Fitting a helical minibinder to an alkyl sulfatase dimerisation domain-containing protein

How can a small protein grip a surface that is partly oily and partly charged? This site mixes hydrophobic side chains with acidic and basic ones, spread over helices and loops. A binder has to cover the nonpolar parts without burying charges that lack a partner.

The target is an alkyl sulfatase dimerisation domain-containing protein from Euryarchaeota, and the sequence may be just one domain of it: MSLKLNIWATGIKYQNVREGMTMVTEVITSEHKFTKMNPNVECALRDAQNCKMAGDYQLALNLYNDIISNDPSNARALHHKANVLDLMGNHTEAIRCYDSALECDPYDAEIWYNRGMTLRKIGQHEEGLENIKKGISLAMGDL

The starting binder has 68 residues and meets the target with two helices: MSERERLEKHLETLEKFRQPLQGTFLKVIRKAGEYSEEKLVKKLEEIEEIYQEIKSAADKVVEKLEKL

Co-folded model of the target and the binder:
């Protein structure tokens, strides 16, 4: 085996793979950078995100579904719902939800990237990589 | 928005891509005993491929920032 991983800049160590588990201390606090949106929607999105962070995935889904029922073209809510579905292992449903989000906002770099990551989880490696590269390209803009 | 601010936003978005990849790597490590050596290597090669795409993009943005 001649696997080379240059992951030093990201904090991923190749040698830790051979030594087993790496202990990770995580502090998950999402704050600051609110977009200027309808305040009721912003609060609902924050509440759903907090449920997701607490591991209450079904409650987070319910909250995102409430947002979507009032605004079916809310790309942000559709995108975040897809992310929760993916975390729950419902990858096919997540992909359909990413598709709905892309219909509303086809130039969102994060949606493309996350759809690609989910596609690879279900064995669609080539399409997954194409989606990941599109997300990266959109994130770079025209350099 | 200035050219510097635009490029800094690009880096911010690329960092959002990099962070979940670290989580994916850790999940693979936690489950390493469940995989054959061949399957483990393949999963790590997939992660490396994605990381290199992100890193290549980030390096280009940093290079441009350093010239401002």
């Amino acid at each position: 085996m001649s696997l080379k991983l240059n992951i030093w800049a990201t904090g991923i160590k190749y040698q830790n793979v051979r030594e087993g588990m790496t202990m990770v201390t995580e502090v998950i606090t999402s704050e600051h950078k609110f977009t200027k949106m309808n305040p009721n929607v912003e609060c609902a999105l924050r509440d759903a995100q907090n449920c997701k962070m607490a591991g209450d995935y079904q409650l987070a889904l319910n909250l995102y579904n409430d947002i979507i029922s009032n605004d079916p073209s809310n790309a942000r809510a559709l995108h975040h719902k897809a992310n929760v579905l993916d975390l729950m292992g419902n990858h096919t449903e997540a992909i359909r939800c990413y598709d709905s989000a892309l219909e509303c906002d086809p130039y969102d770099a994060e949606i493309w990237y996350n759809r690609g990551m989910t596609l690879r989880k279900i064995g669609q490696h080539e399409e997954g990589l194409e989606n990941i590269k599109k997300g990266i390209s959109l994130a770079m803009g025209d350099l | 928005m200035s050219e510097r601010e635009r490029l800094e936003k690009h880096l911010e978005t690329l960092e959002k891509f990099r962070q979940p990849l670290q989580g994916t790597f850790l999940k693979v490590i936690r489950k390493a005993g469940e995989y054959s050596e061949e399957k483990l290597v393949k999963k790590l090669e997939e992660i490396e491929e994605i990381y290199q795409e992100i890193k290549s993009a980030a390096d280009k943005v940093v290079e441009k920032l350093e010239k401002l």

All structures and effects described here are computational predictions, assessed at the binding interface, and none has been measured. Each candidate is made by mutating the current lead, initially the starting binder, and is compared with it.

What does Glu48→Leu do in the binder's second helix? Prediction: the mutation is neutral. Glu48 only brushes the target's Lys4, Asn6 and Ile7, while leucine finds no lasting contact and the pose shifts. There seems to be little interaction to lose, and the added hydrophobic surface goes unused. The starting binder remains the current lead.

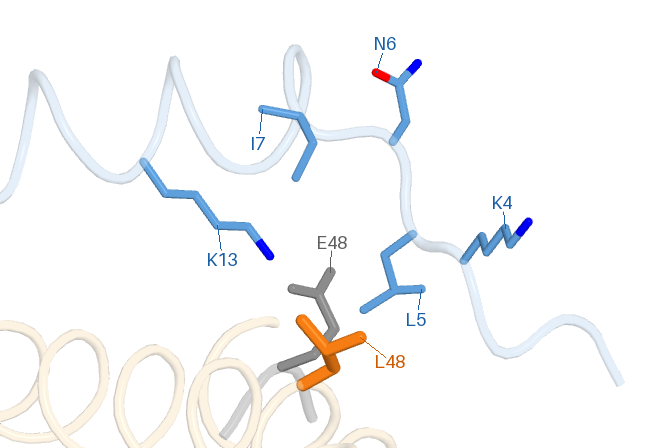
Glu48→Leu near target Lys4, Leu5, Asn6 and Ile7, with the old side chain gray, the new one orange and target residues blue, as in all the close-ups. Here and below, any dashes link polar atoms that lie close in one sampled model; a bond that most other predictions lack is treated as absent in the text.

How does Leu7→Gly + Ile50→Leu fare, with a mutation in each helix? Prediction: the pair is expected to reduce affinity. Leu7 grazes the target's Leu143, and Ile50 rests against its Arg120 and Ile132, but the candidate has no reliable pose. Glycine may loosen the first helix, or leucine's different branching may fit poorly. The two effects cannot be separated, and neither mutation is kept.

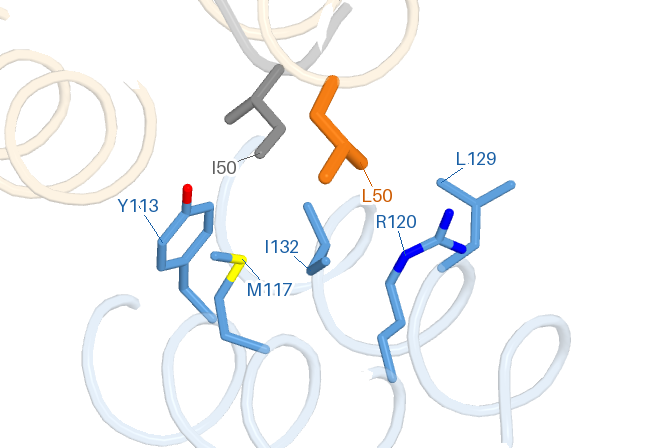
Ile50→Leu with target Tyr113, Met117, Arg120, Leu129 and Ile132.

What follows from Phe25→Tyr in the first helix? Prediction: the candidate is predicted to bind better. Phe25 touches the target's Ile7, whereas tyrosine lies against Leu5, Ile7 and Trp8 of that loop. Elsewhere, binder Leu11 gains contact with target Tyr14, and binder Leu40 with target Met1. Tyrosine keeps the aromatic ring and adds a hydroxyl, but no hydrogen bond from it appears, so broader packing is the likelier explanation. This candidate becomes the current lead.

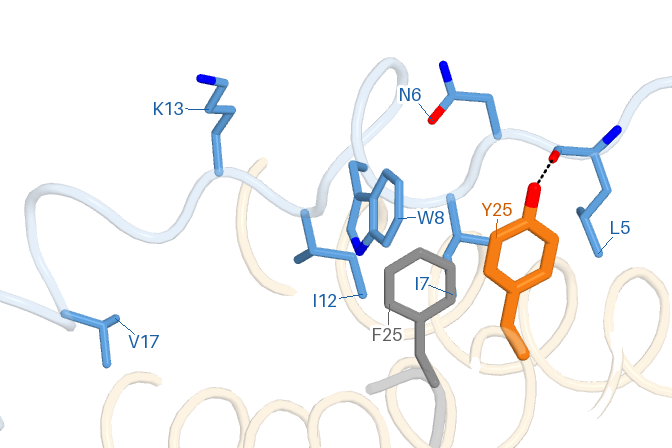
Phe25→Tyr with target residues including Leu5, Ile7 and Trp8.

What happens with Glu46→His in the second helix? Prediction: the mutation is strongly deleterious. Glu46 forms a salt bridge with the target's Arg120 and a hydrogen bond with its His125. With histidine, the binder cannot be placed with confidence. A mostly neutral ring cannot supply a carboxylate's negative charge, which probably accounts for the loss. Glu46 stays.

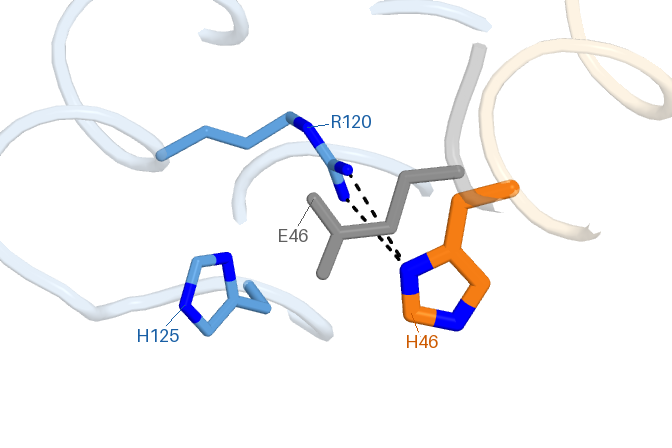
Glu46→His with target Arg120 and His125.

And Lys42→Phe, one turn earlier in that helix? Prediction: the mutation is expected to enhance affinity. Lys42 hardly reaches the target's His125, while phenylalanine settles against it. An aromatic ring plausibly makes a better neighbour for histidine than a flexible, charged chain does. Contacts also move elsewhere: binder Arg18 replaces Glu15 against target Tyr14, and binder Leu40 leaves target Met1. Phe42 joins Tyr25 in the current lead.

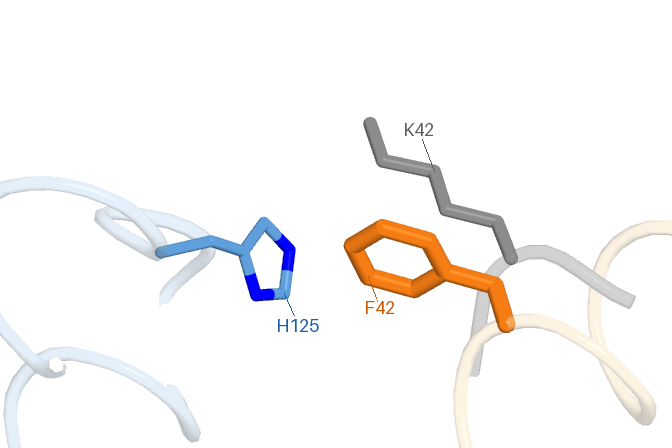
Lys42→Phe with target His125.

What is the effect of Val61→Leu, late in the second helix? Prediction: affinity is expected to be essentially unchanged. Valine contacts the target's Leu143, but the longer leucine only skims Met140. Binder His10 also loses its hydrogen bond to the backbone of target Met140, and binder Tyr25 parts from target Trp8. These losses do not show in the outcome, so individual contacts are an imperfect guide. Val61 is retained.

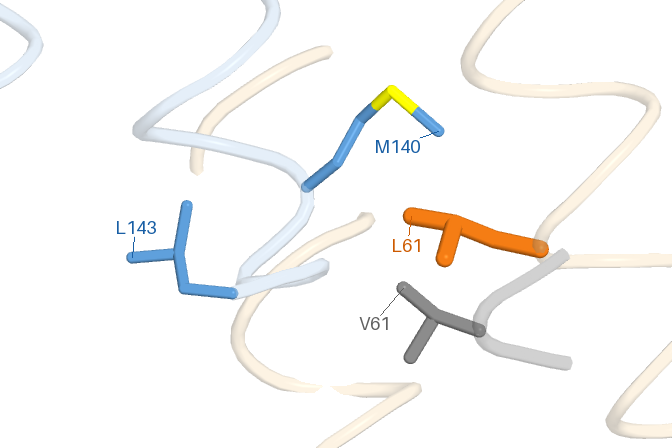
Val61→Leu with target Met140 and Leu143.

How does the binder respond to Phe17→Val in the first helix? Prediction: the candidate is predicted to bind far worse. The Phe17 ring nestles among the target's Ala109, Glu110, Tyr113, Gly135, Ile136 and Ala139, and its backbone hydrogen-bonds to that tyrosine. The valine version yields no dependable pose. The target's small alanines and glycine seem to leave room for a broad ring, a space that valine is too short to fill. The current lead stands.

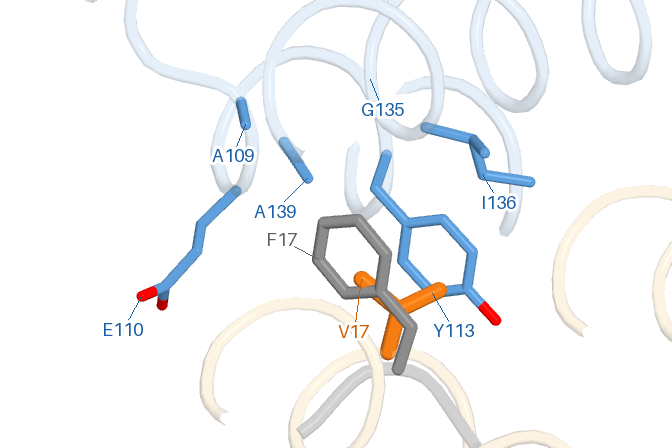
Phe17→Val, laid onto the earlier design's pose, with target Ala109, Glu110, Tyr113, Gly135, Ile136 and Ala139.

What comes of Pro20→Asn + Glu53→Asp, one in each helix? Prediction: the effect is large and positive. Pro20 has no steady partner, whereas asparagine lies against the target's Tyr113 and hydrogen-bonds to it. Replacing proline also restores a backbone NH, which may steady the helix. Aspartate keeps the salt bridge that Glu53 makes with target Lys133, although the shorter chain gives up the accompanying packing.

Around these mutations, binder Thr24 reaches target Met117, and binder Glu49 adds a salt bridge to target Lys133. Binder Val61 moves from target Leu143 to Met140, while binder His10 loses its bond to the target Met140 backbone and binder Ile54 leaves target Tyr113. Neither mutation is tested alone, so the credit is shared, and both enter the current lead.

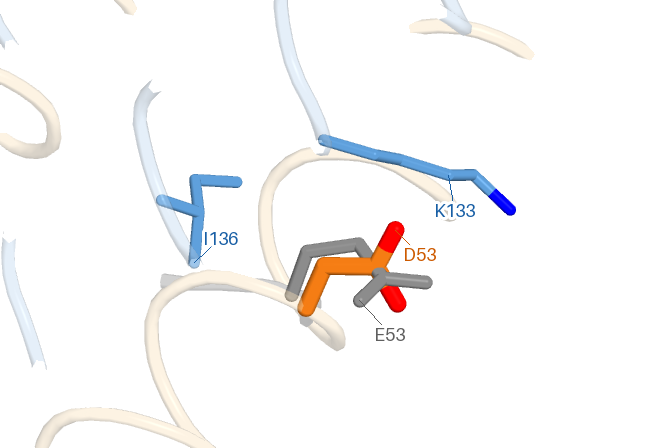
Glu53→Asp with target Lys133 and Ile136.

Where does Lys16→Tyr + Ala57→Met take the design? Prediction: the pair is expected to reduce affinity sharply. Lys16, in the first helix, has a salt bridge to the target's Glu110, and tyrosine offers only packing in its place. In the second helix, Ala57 touches target Met140, and methionine extends to Ile136 as well. Binder His10 regains its bond to the target Met140 backbone, but binder Phe17 loses contact with target Ala139. The missing charge pair, crowding by methionine, or both could be responsible. Neither mutation is carried forward.

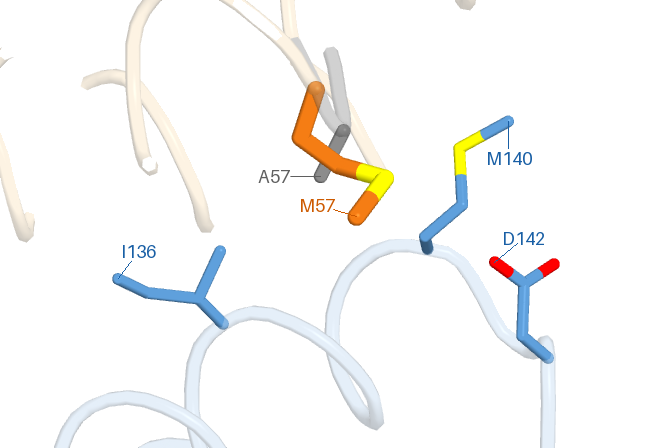
Ala57→Met with target Ile136, Met140 and Asp142.

What about Ile54→Leu + Lys60→Asp, both in the second helix? Prediction: the effect is strongly negative. Position 54 still lies against the target's Ile136 and position 60 against its Met140, so the contacts do not explain the drop. Leucine may fit less snugly, or aspartate may be unwelcome near the acidic end of the target chain, but both ideas are conjecture. The current lead keeps Ile54 and Lys60.

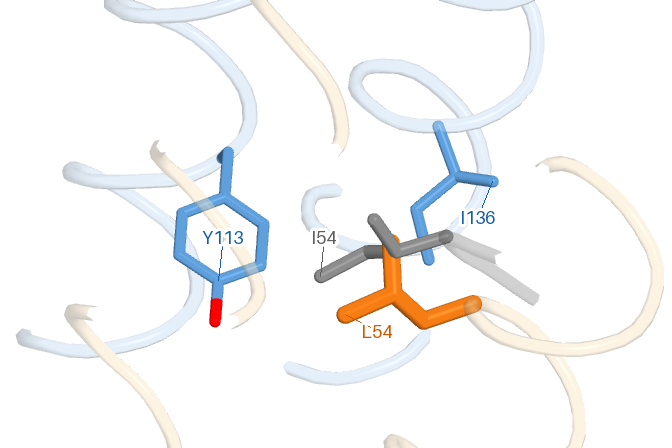
Ile54→Leu with target Tyr113 and Ile136.

How does Glu46→Pro compare with the current lead? Prediction: the mutation is deleterious. Proline scarcely meets the target's Arg120, and both the salt bridge and the hydrogen bond to target His125 disappear. Binder Phe42 also leaves that histidine and binder Tyr51 leaves target Thr10, although binder Tyr25 picks up target Leu5. Proline may distort the helix, but what it shares with the earlier histidine substitution is the absence of a carboxylate, the likely common cause. Glu46 is kept again.

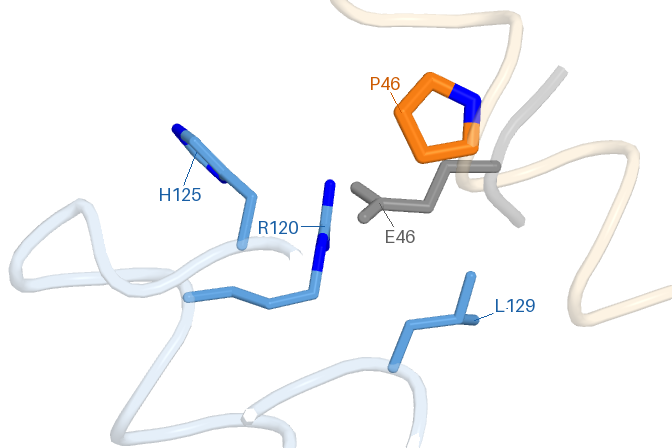
Glu46→Pro with target Arg120, His125 and Leu129.

What does His10→Lys do in the first helix? Prediction: the mutation is beneficial. His10 hydrogen-bonds to the backbone of the target's Ala139 and touches Ala139, Met140 and Gly141. In a shifted pose, lysine bonds to the Met140 backbone and lies along Met140 and Leu143. Binder Arg6 gains a hydrogen bond to the backbone of target Asp142, while binder Leu11, Tyr51 and Val61 lose contact with target Met21, Thr10 and Met140, respectively. A long, positive side chain probably suits the end of this target helix, where backbone carbonyls are exposed and an aspartate lies close by. Lys10 passes into the current lead.

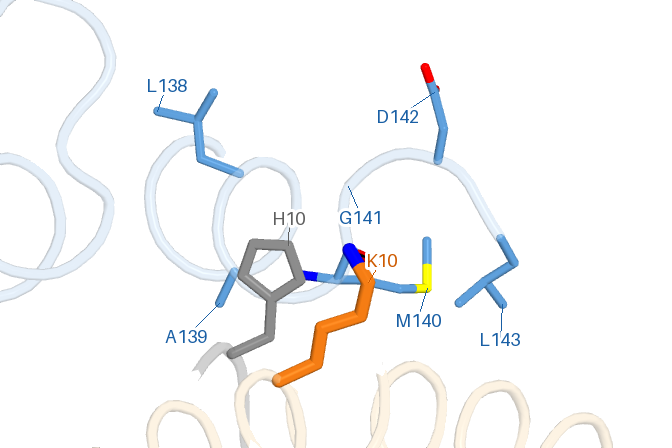
His10→Lys with target residues including Ala139, Met140, Gly141, Asp142 and Leu143.

What happens at the same position with Lys10→Glu? Prediction: the candidate is predicted to bind much worse. Glutamate touches the target's Ala139 and Met140 but loses lysine's backbone hydrogen bond and its contact with Leu143. The pose moves, and binder Arg6 lets go of target Asp142, although binder Val61 returns to target Met140. Histidine and lysine can both donate a hydrogen bond to a carbonyl, while a charged glutamate cannot and may also be repelled here. That difference fits the results for all three residues. Lys10 remains.

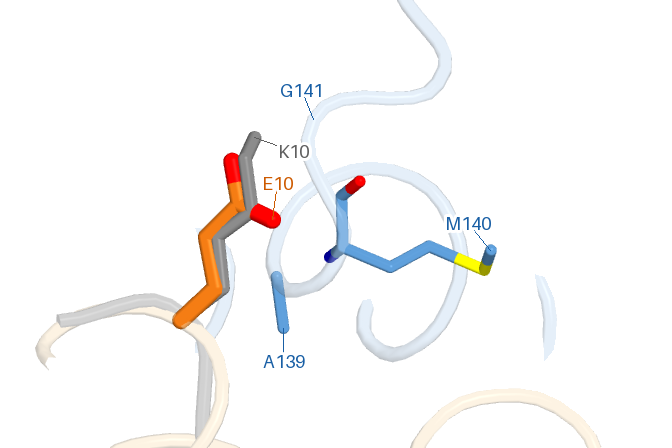
Lys10→Glu, with the old binder laid onto the new pose, near target Ala139, Met140 and Gly141.

How does Ile47→Leu + Val62→Met turn out in the second helix? Prediction: the pair is neutral. Position 47 swaps a glancing contact with the target's Ile7 for one with its Arg120. Val62 only grazes target Lys13, whereas methionine rests on target Val17. The pose shifts, and binder Arg18 gains contact with target Tyr14. These apparently peripheral changes bring no net advantage, and the current lead is unchanged.

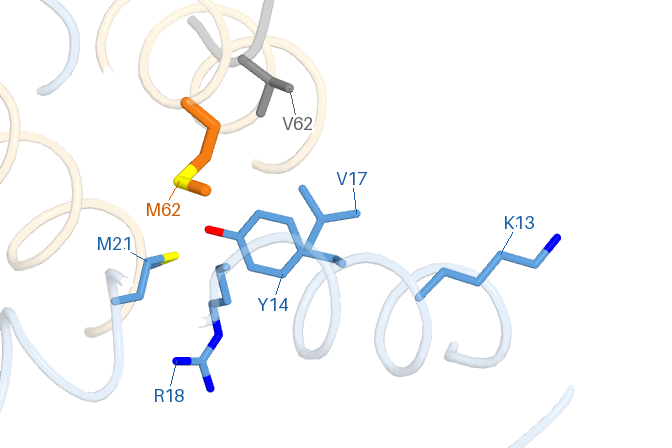
Val62→Met with target Lys13, Tyr14, Val17, Arg18 and Met21.

What is the result of Phe17→Lys? Prediction: the mutation is expected to reduce affinity greatly. The lead's ring fills the space between the target's Tyr113, Ile136 and their neighbours, and with lysine no trustworthy pose emerges. Lysine is long and could in principle pair with target Glu110, but it is narrow and costly to bury. Together with the valine result, this suggests that the pocket needs both bulk and nonpolar character. Phe17 stays.

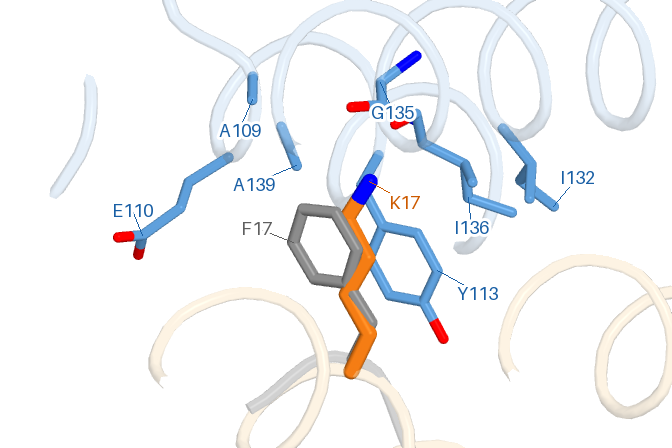
Phe17→Lys, laid onto the earlier design's pose, with target residues including Glu110, Tyr113, Ile136 and Ala139.

What does Val41→Phe + Ala58→Ile do in the second helix? Prediction: affinity is expected to stay about the same. The pose shifts, but neither position has a stable target contact before or after. Larger hydrophobic groups seem to add nothing when they have no surface to cover, and the pair is not adopted.

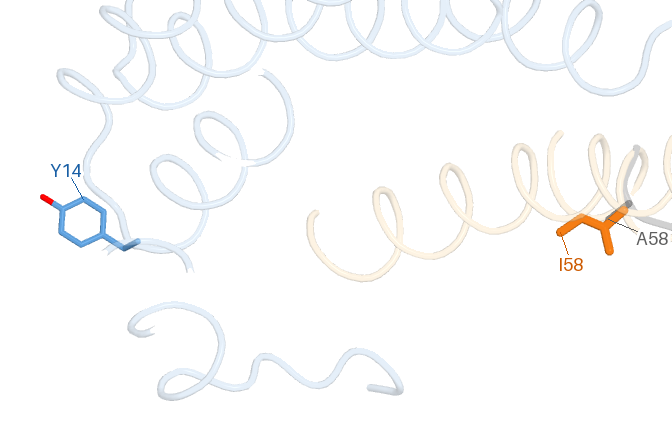
Ala58→Ile with target Tyr14.

The best design overall carries His10→Lys + Pro20→Asn + Phe25→Tyr + Lys42→Phe + Glu53→Asp. It is predicted to bind far better than the starting binder, and its interface is modelled with confidence.

Its sequence is: MSERERLEKKLETLEKFRQNLQGTYLKVIRKAGEYSEEKLVFKLEEIEEIYQDIKSAADKVVEKLEKL

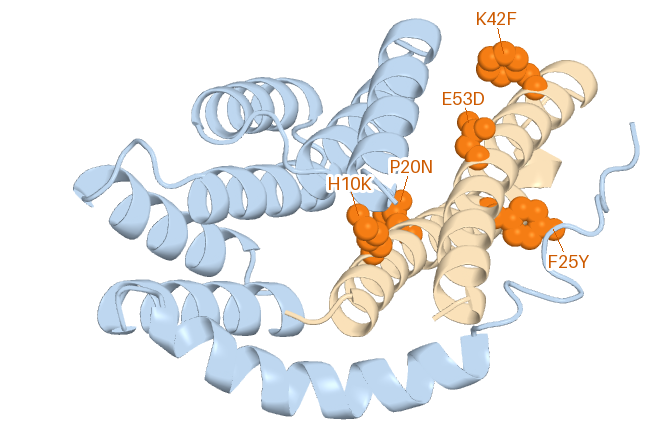
The whole final complex, with the target pale blue, the binder pale orange and the side chains that differ from the start as orange spheres.

What, then, does this target want? The predictions favor a broad nonpolar ring at binder position 17, in the pocket lined by target Tyr113, Gly135, Ile136 and Ala139. They favor an acid at position 46, facing target Arg120 and His125, and a positive hydrogen-bond donor at position 10, facing the backbone around target Met140. Aromatic residues add useful packing, with binder Tyr25 on the target's Ile7 and Trp8 and binder Phe42 on its His125. Binder Asn20 at target Tyr113 and binder Asp53 at target Lys133 are favored as a pair.

The predictions weigh against a small or charged residue at binder position 17, removal of the acid at 46, and an acid at 10. They also favor keeping the binder's Lys16 salt bridge and its Ile50, Ile54, Ala57 and Lys60 packing, though that evidence comes only from paired mutations. Extra hydrophobic bulk at the margins, or where no target surface is within reach, brings no predicted benefit.